The target is a DUF7668 domain-containing protein from Gammaproteobacteria.

Target sequence: MIIEPRAVKDEESAHPIAGSWRPIFRDVVKAFAEDDFELSQVVPGVAPVDPSIASQNRAYVRNYGELLVELPEDTWATSCAQWMGQHWEVLVDLYIKGEGASDLVLTGHINELNGKPQFTVGLIYVP

Starting nanobody, numbered sequentially along the chain: QVQLQESGGGLVQPGGSLRLSCAASGRRYGLRFMSWFRQAPGKEREFVATAVLVSDKAFYADSVQGRFTVSRDNAKNTVYLQMNSLKPEDTAVYYCAISRGRSGRSGADYWGQGTQVTVSS

The predicted pose of the binder on its target:
């Protein structure tokens, strides 16, 4: 039996992205791959994207010079969440056409709202 | 602040084995790769191996594949490098490193001080 990771409130170390959160990130990155950094259509579990963040992310990815693809299963082996005391900060590894894994990371944070995760999109960058 | 302490280096004959340890302390927010690098005198530092801290994945340089194995003990916040079938070419100072991004290409966020490994008759 394969057990999906659960969200872990551990301030000491990073943990895998919770299984129940993974559809949220897939939907977000699929939109980004279609050049929709604003998430112009509502994506369940995601807060409205700050227009400044959307503009910066579009520019950063364009300057990187590669095309984003939908998240493959491989991203879950390296992507992580870190509990910060009141929310999780996340790092989601992005993939690119033709080369697979990229150096790009999608950042942001997860809050629990009424027992459900809500993702706030942060910056995409190379760490 | 993260601090890394390597140990386990020493002198060994060709064909021998050593196990290096790297203990991490301090805040490790977002740090998910612990890697080993090495630097021989007069050469550039080169990648050896990476342990992915959030999974069982590991990555190895071609020159050590099949001879070196990384492992970890999460209770001790420690990563190990088991080095078997050692060759004189493996002589170097071995550094532990920890990073947020992929360490084999981007370098690391924090470095240890290094431990000497000498493979000599």

Every structure and every effect on binding here is a computed prediction, plausible perhaps, but not measured.

We begin with V52T, in the binder's CDR2, where Val52 rests against Thr78 in a target helix. The variant scores far below the starting design, which remains our reference. It cannot be placed on the target with confidence. Threonine is about the size of valine, so the likely trouble is a polar hydroxyl where a methyl group packs better.

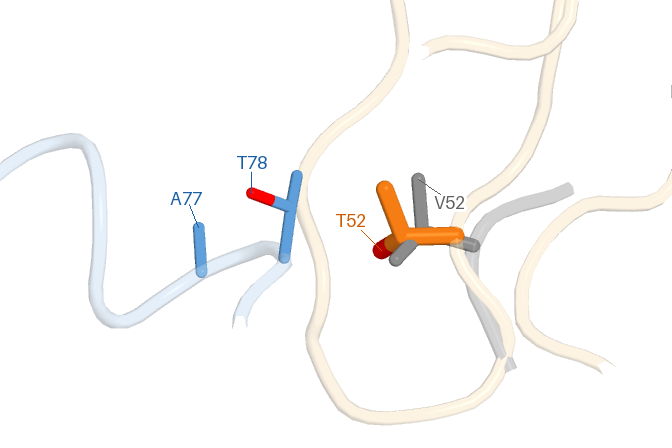
V52T beside target Ala77 and Thr78, with the old side chain gray, the new one orange and target residues blue. Each close-up shows one of several predicted models, with close polar atoms joined by dashes; the description keeps to bonds found in a majority of the models.

Next is R32Y, in CDR1. The binder's Arg32 hydrogen-bonds to the backbone of target Thr78, lies against Cys80 and Leu91, and forms a salt bridge with Asp93. Predicted binding is much weaker, and no reliable pose emerges. Tyrosine offers a packing surface, but presumably cannot replace the charged tip that pairs with the aspartate.

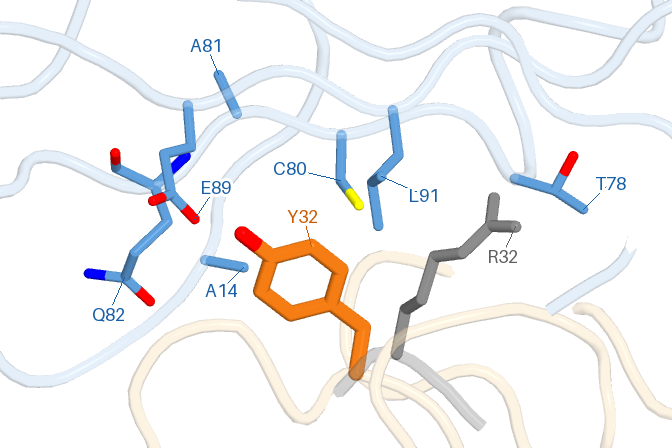
R32Y with target Thr78, Cys80, Gln82 and Leu91.

R32G removes that same side chain, with its links to target Thr78, Cys80, Leu91 and Asp93. This scores far below the reference, again without a dependable pose. Since both a large and a tiny replacement lose, the loss of arginine itself is the probable cause.

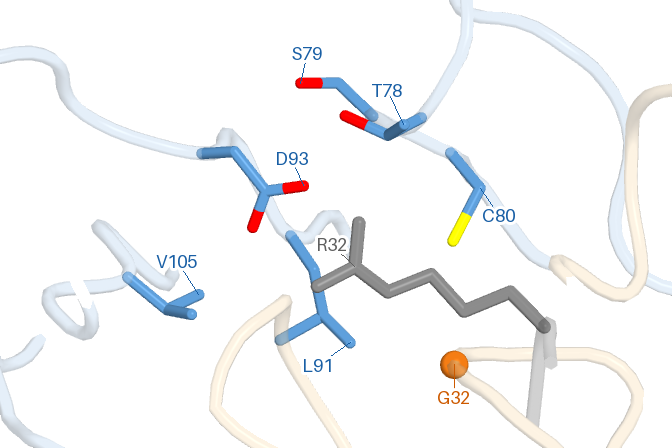
R32G with target Thr78, Cys80, Leu91 and Asp93.

Now take G30Y+S55K. The binder's Gly30 only grazes target Gln82 and Leu91, while its Ser55 sits against target Ala77 and hydrogen-bonds to that residue's backbone. Predicted binding is far weaker, and the placement becomes uncertain. Lysine may forfeit serine's short-range hydrogen bond, or the rigid tyrosine ring may fit poorly; we cannot separate the two.

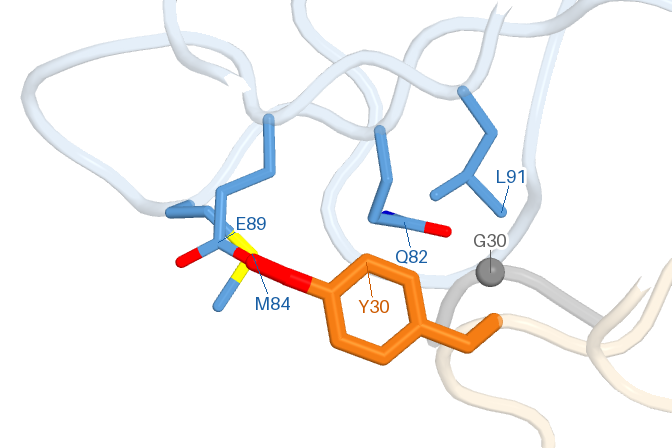
G30Y with target Gln82, Met84, Glu89 and Leu91.

G30L+R100L+G107R changes that lightly touching glycine along with two CDR3 residues: Arg100, which leans on target Leu91 and Pro127, and Gly107, which has no lasting contact. The variant scores above the reference and takes its place.

Binder Leu30 now packs against target Glu89 and Leu91 and makes a backbone hydrogen bond to Gln82. The binder's Leu100 keeps the Pro127 contact, and its Arg107 finds no steady partner. Nearby, binder Arg28 gains a backbone hydrogen bond to target Gln82, and binder Tyr29 both touches and hydrogen-bonds to target Glu89. Leucine plausibly helps seat CDR1 on the target's strands, though no single mutation can claim the gain.

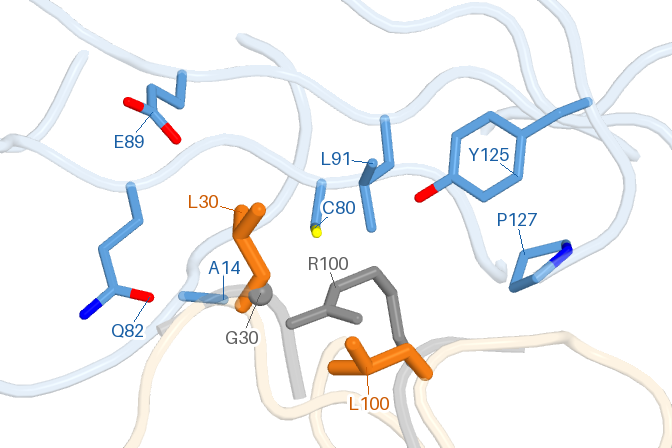
G30L and R100L with target Gln82, Glu89, Leu91 and Pro127.

Y29N+V54S+R102L involves all three binding loops. Tyr29 contacts target Met84 and Glu89, and Val54 nestles among target Ala14, His15, Pro16, Thr78 and Cys80. Arg102 lies along target Asp93, Tyr95 and Ala101, hydrogen-bonding to Tyr95 and the backbones of Leu94 and Ser102. The result falls far below the reference.

Asn29 merely brushes target Gln82, Ser54 keeps only target Ala14 and His15, and Leu102 shifts to target Asp103. CDR1 also loses its backbone bonds to Gln82. Reduced packing and the loss of arginine's hydrogen bonds could both contribute.

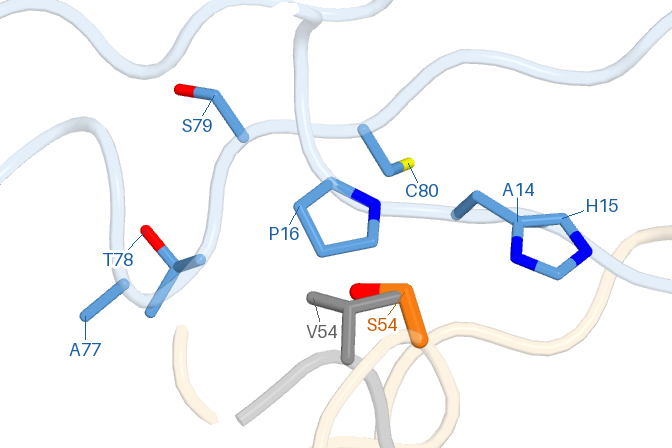
V54S with target Ala14, His15, Pro16, Thr78 and Cys80.

With L31Y, we replace a binder leucine that only skims target Ala14 and Gln82. Predicted binding is about the same, so the reference stays. Tyr31 hardly reaches Ala14, and contacts elsewhere are traded: binder Arg28, for example, gains a backbone bond with target Glu12 and loses the one to Gln82. This side chain seems to contribute little directly.

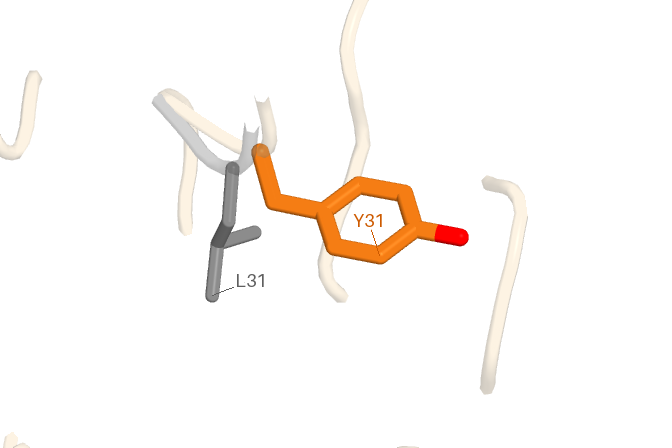
L31Y, with no target residue near enough to draw.

K57A shortens a CDR2 lysine that is in faint contact with target Ala77. Predicted binding is stronger, and we carry this variant forward as the reference. Ala57 touches Ala77 just as faintly, and binder Tyr29 stops packing against target Glu89, so the contacts do not explain the gain.

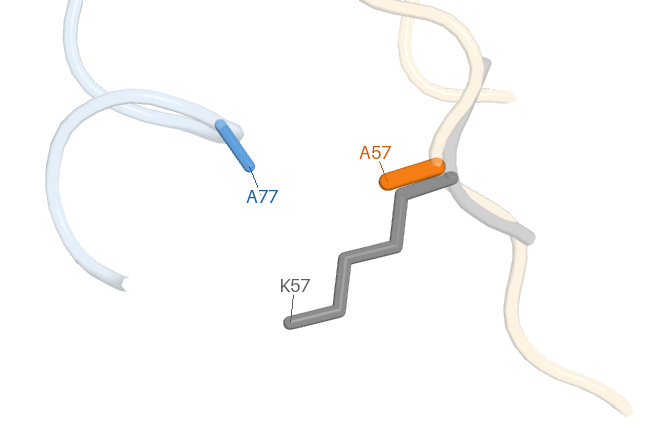
K57A beside target Ala77.

Consider L31M+R32A+F59P. Binder Leu31 grazes target Ala14 and Gln82; binder Arg32 engages target Thr78, Leu91 and Asp93; and binder Phe59 rests on Thr78. The variant scores far below the reference, with no trustworthy pose. Losing Arg32 could suffice, as we have seen, although proline may also distort the binder's backbone.

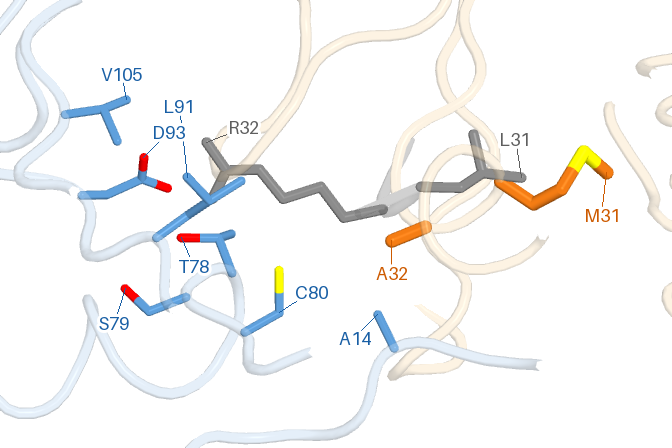
L31M and R32A with target Ala14, Thr78, Leu91 and Asp93.

R105D reverses the charge of a CDR3 arginine that has no stable target contact. Predicted binding is weaker. The nanobody adopts a different pose, with Asp105 just reaching target Ser13, Ala14 and His15. Perhaps the reversal alters the loop's shape or its attraction to a site rich in acidic residues, but no lost contact of the arginine accounts for it.

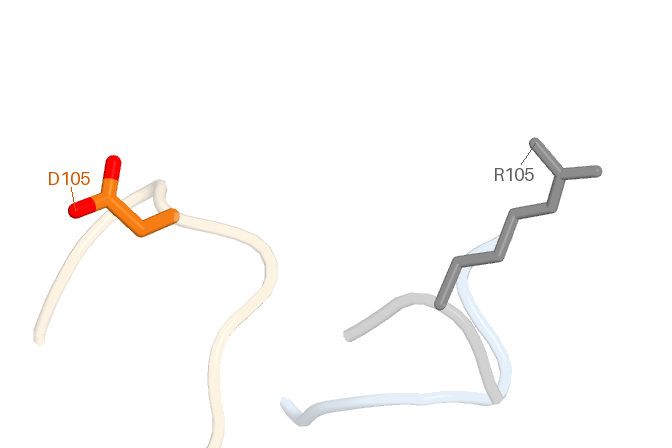
R105D, with the old binder overlaid on the new pose and no target residue near enough to draw.

V54L adds one carbon to the binder valine lodged among target Ala14, His15, Pro16, Thr78 and Cys80. It scores far below the reference. Leu54 retains only His15 and Cys80, and CDR1 loses contacts with target Gln82 and Glu89. Both side chains are hydrophobic, so this spot appears to select for valine's compact shape.

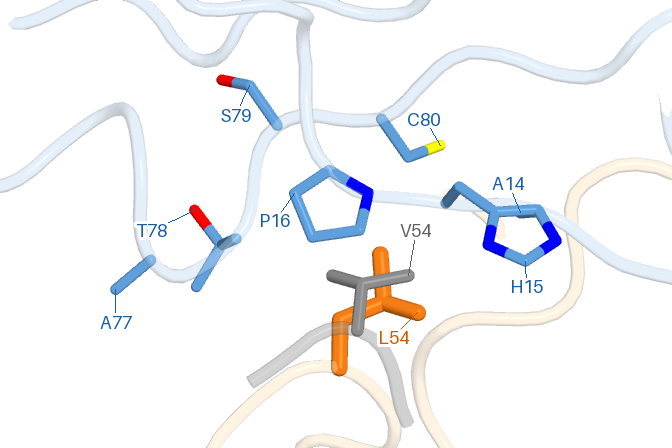
V54L with target Ala14, His15, Pro16, Thr78 and Cys80.

V52T+R105D combines two mutations we have met, at the binder valine that touches target Thr78 and the arginine with no steady partner. The pair scores below the reference. The pose changes, and neither new residue holds a contact with the target. Neither mutation is helpful alone, and they apparently do not make up for each other.

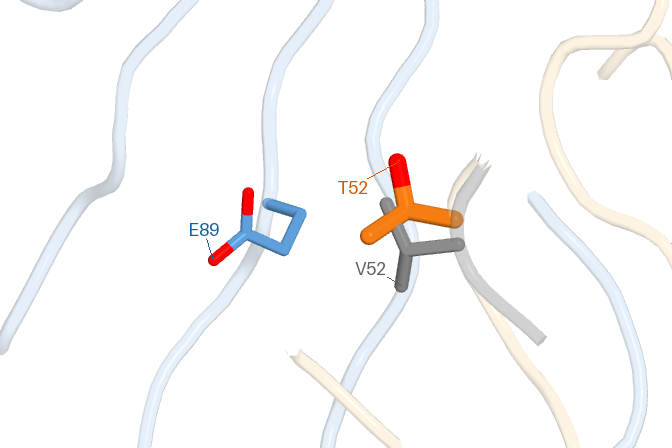
V52T near target Glu89, with the old binder overlaid on the new pose.

In R28S+V52T, the change opposite target Thr78 is joined by one at binder Arg28, which hydrogen-bonds to the backbone of target Glu12 and, through its own backbone, to Gln82. Predicted binding is much weaker. Ser28 has no lasting contact, and binder Leu30 leaves target Glu89, although binder Tyr29 picks up Gln82. Thr52 still meets Thr78, so threonine can occupy this spot. Its polarity, a loosened CDR1, or both may be the cost.

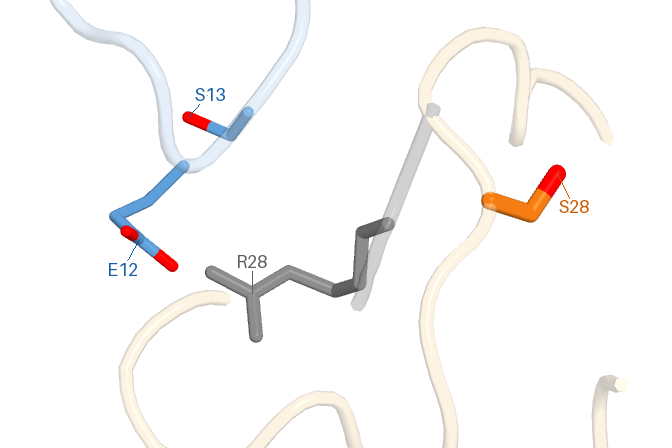
R28S with target Glu12 and Ser13.

Y29P+S106G replaces binder Tyr29, which lies against target Met84, and binder Ser106, which has no consistent contact. It scores about level with the reference, which we keep. Pro29 only skims target Gln82 and Met84, and binder Arg28 loses its bond to Gln82. However, binder Arg27 gains a salt bridge with target Glu12, which may offset those losses.

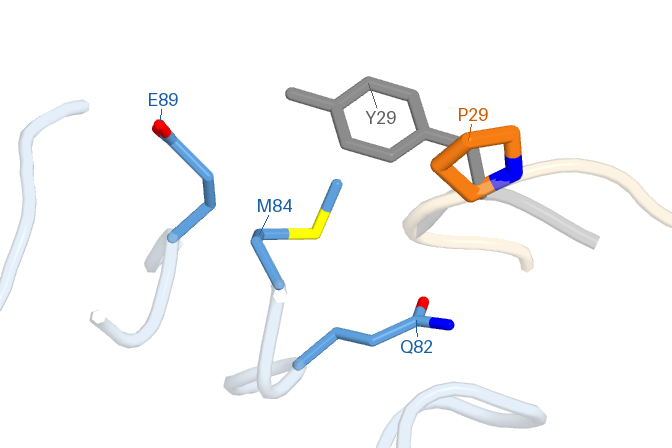
Y29P with target Gln82, Met84 and Glu89.

G104E+D109A changes two CDR3 residues, neither in steady contact with the target. This variant scores above the reference and replaces it. Glu104 and Ala109 have no steady contacts either, but binder Tyr29 packs against target Glu89 again. Moving a negative charge within the loop might act indirectly; the contacts leave the cause open.

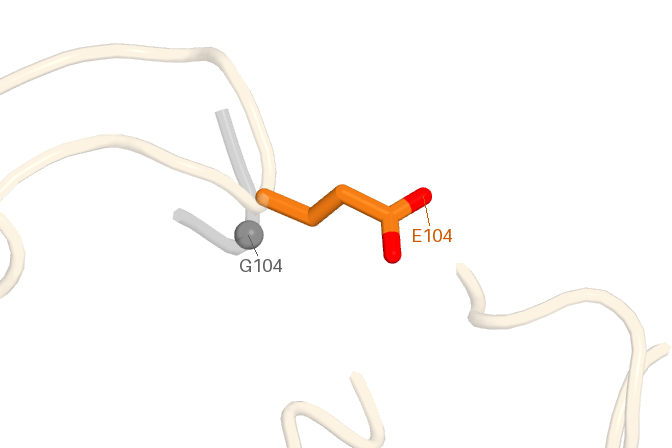
G104E, with no target residue near enough to draw.

That makes the best design G30L+K57A+R100L+G104E+G107R+D109A. Its predicted binding is far stronger than the starting nanobody's, and its interface is modelled with confidence.

Final sequence: QVQLQESGGGLVQPGGSLRLSCAASGRRYLLRFMSWFRQAPGKEREFVATAVLVSDAAFYADSVQGRFTVSRDNAKNTVYLQMNSLKPEDTAVYYCAISLGRSERSRAAYWGQGTQVTVSS

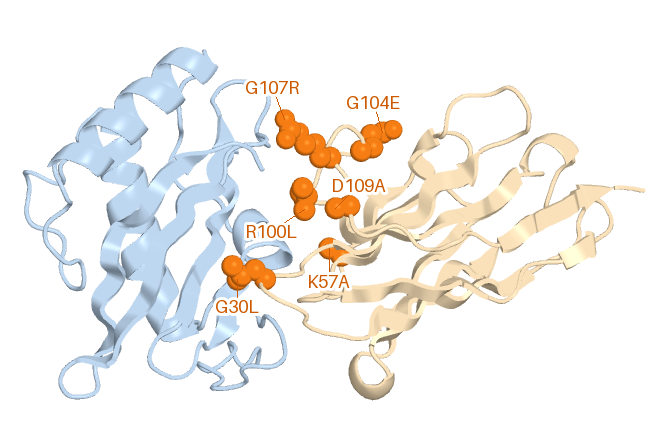
The final complex, with the target pale blue, the binder pale orange and the mutated side chains as orange spheres.

So what does this target want from a binder? The predictions favor arginine at binder position 32, reaching past target Cys80 and Leu91 to pair with Asp93 and bond to the backbone of Thr78. Around Thr78 they favor nonpolar packing, with compact valines at binder positions 52 and 54. The binder's Phe33 joins that patch, its small, polar Ser55 bonds to the backbone of target Ala77, and its Arg102 donates hydrogen bonds around target Tyr95, though none of these three is tested alone.

Along the target's strands, the favored design lays binder Leu30 on Glu89 and Leu91 and bonds the CDR1 backbone to Gln82. On either side, binder Arg28 forms a salt bridge with target Glu12, and binder Leu100 covers target Pro127. Binder positions 29 and 31 appear more tolerant. Changes with little direct contact can help too, as with alanine at 57 and the pair at 104 and 109.

What the predictions disfavor is removing the binder's Arg32, making Val52 polar, enlarging Val54, or reversing the charge of Arg105. At the two valines, even a substitution that looks conservative can carry a large predicted cost.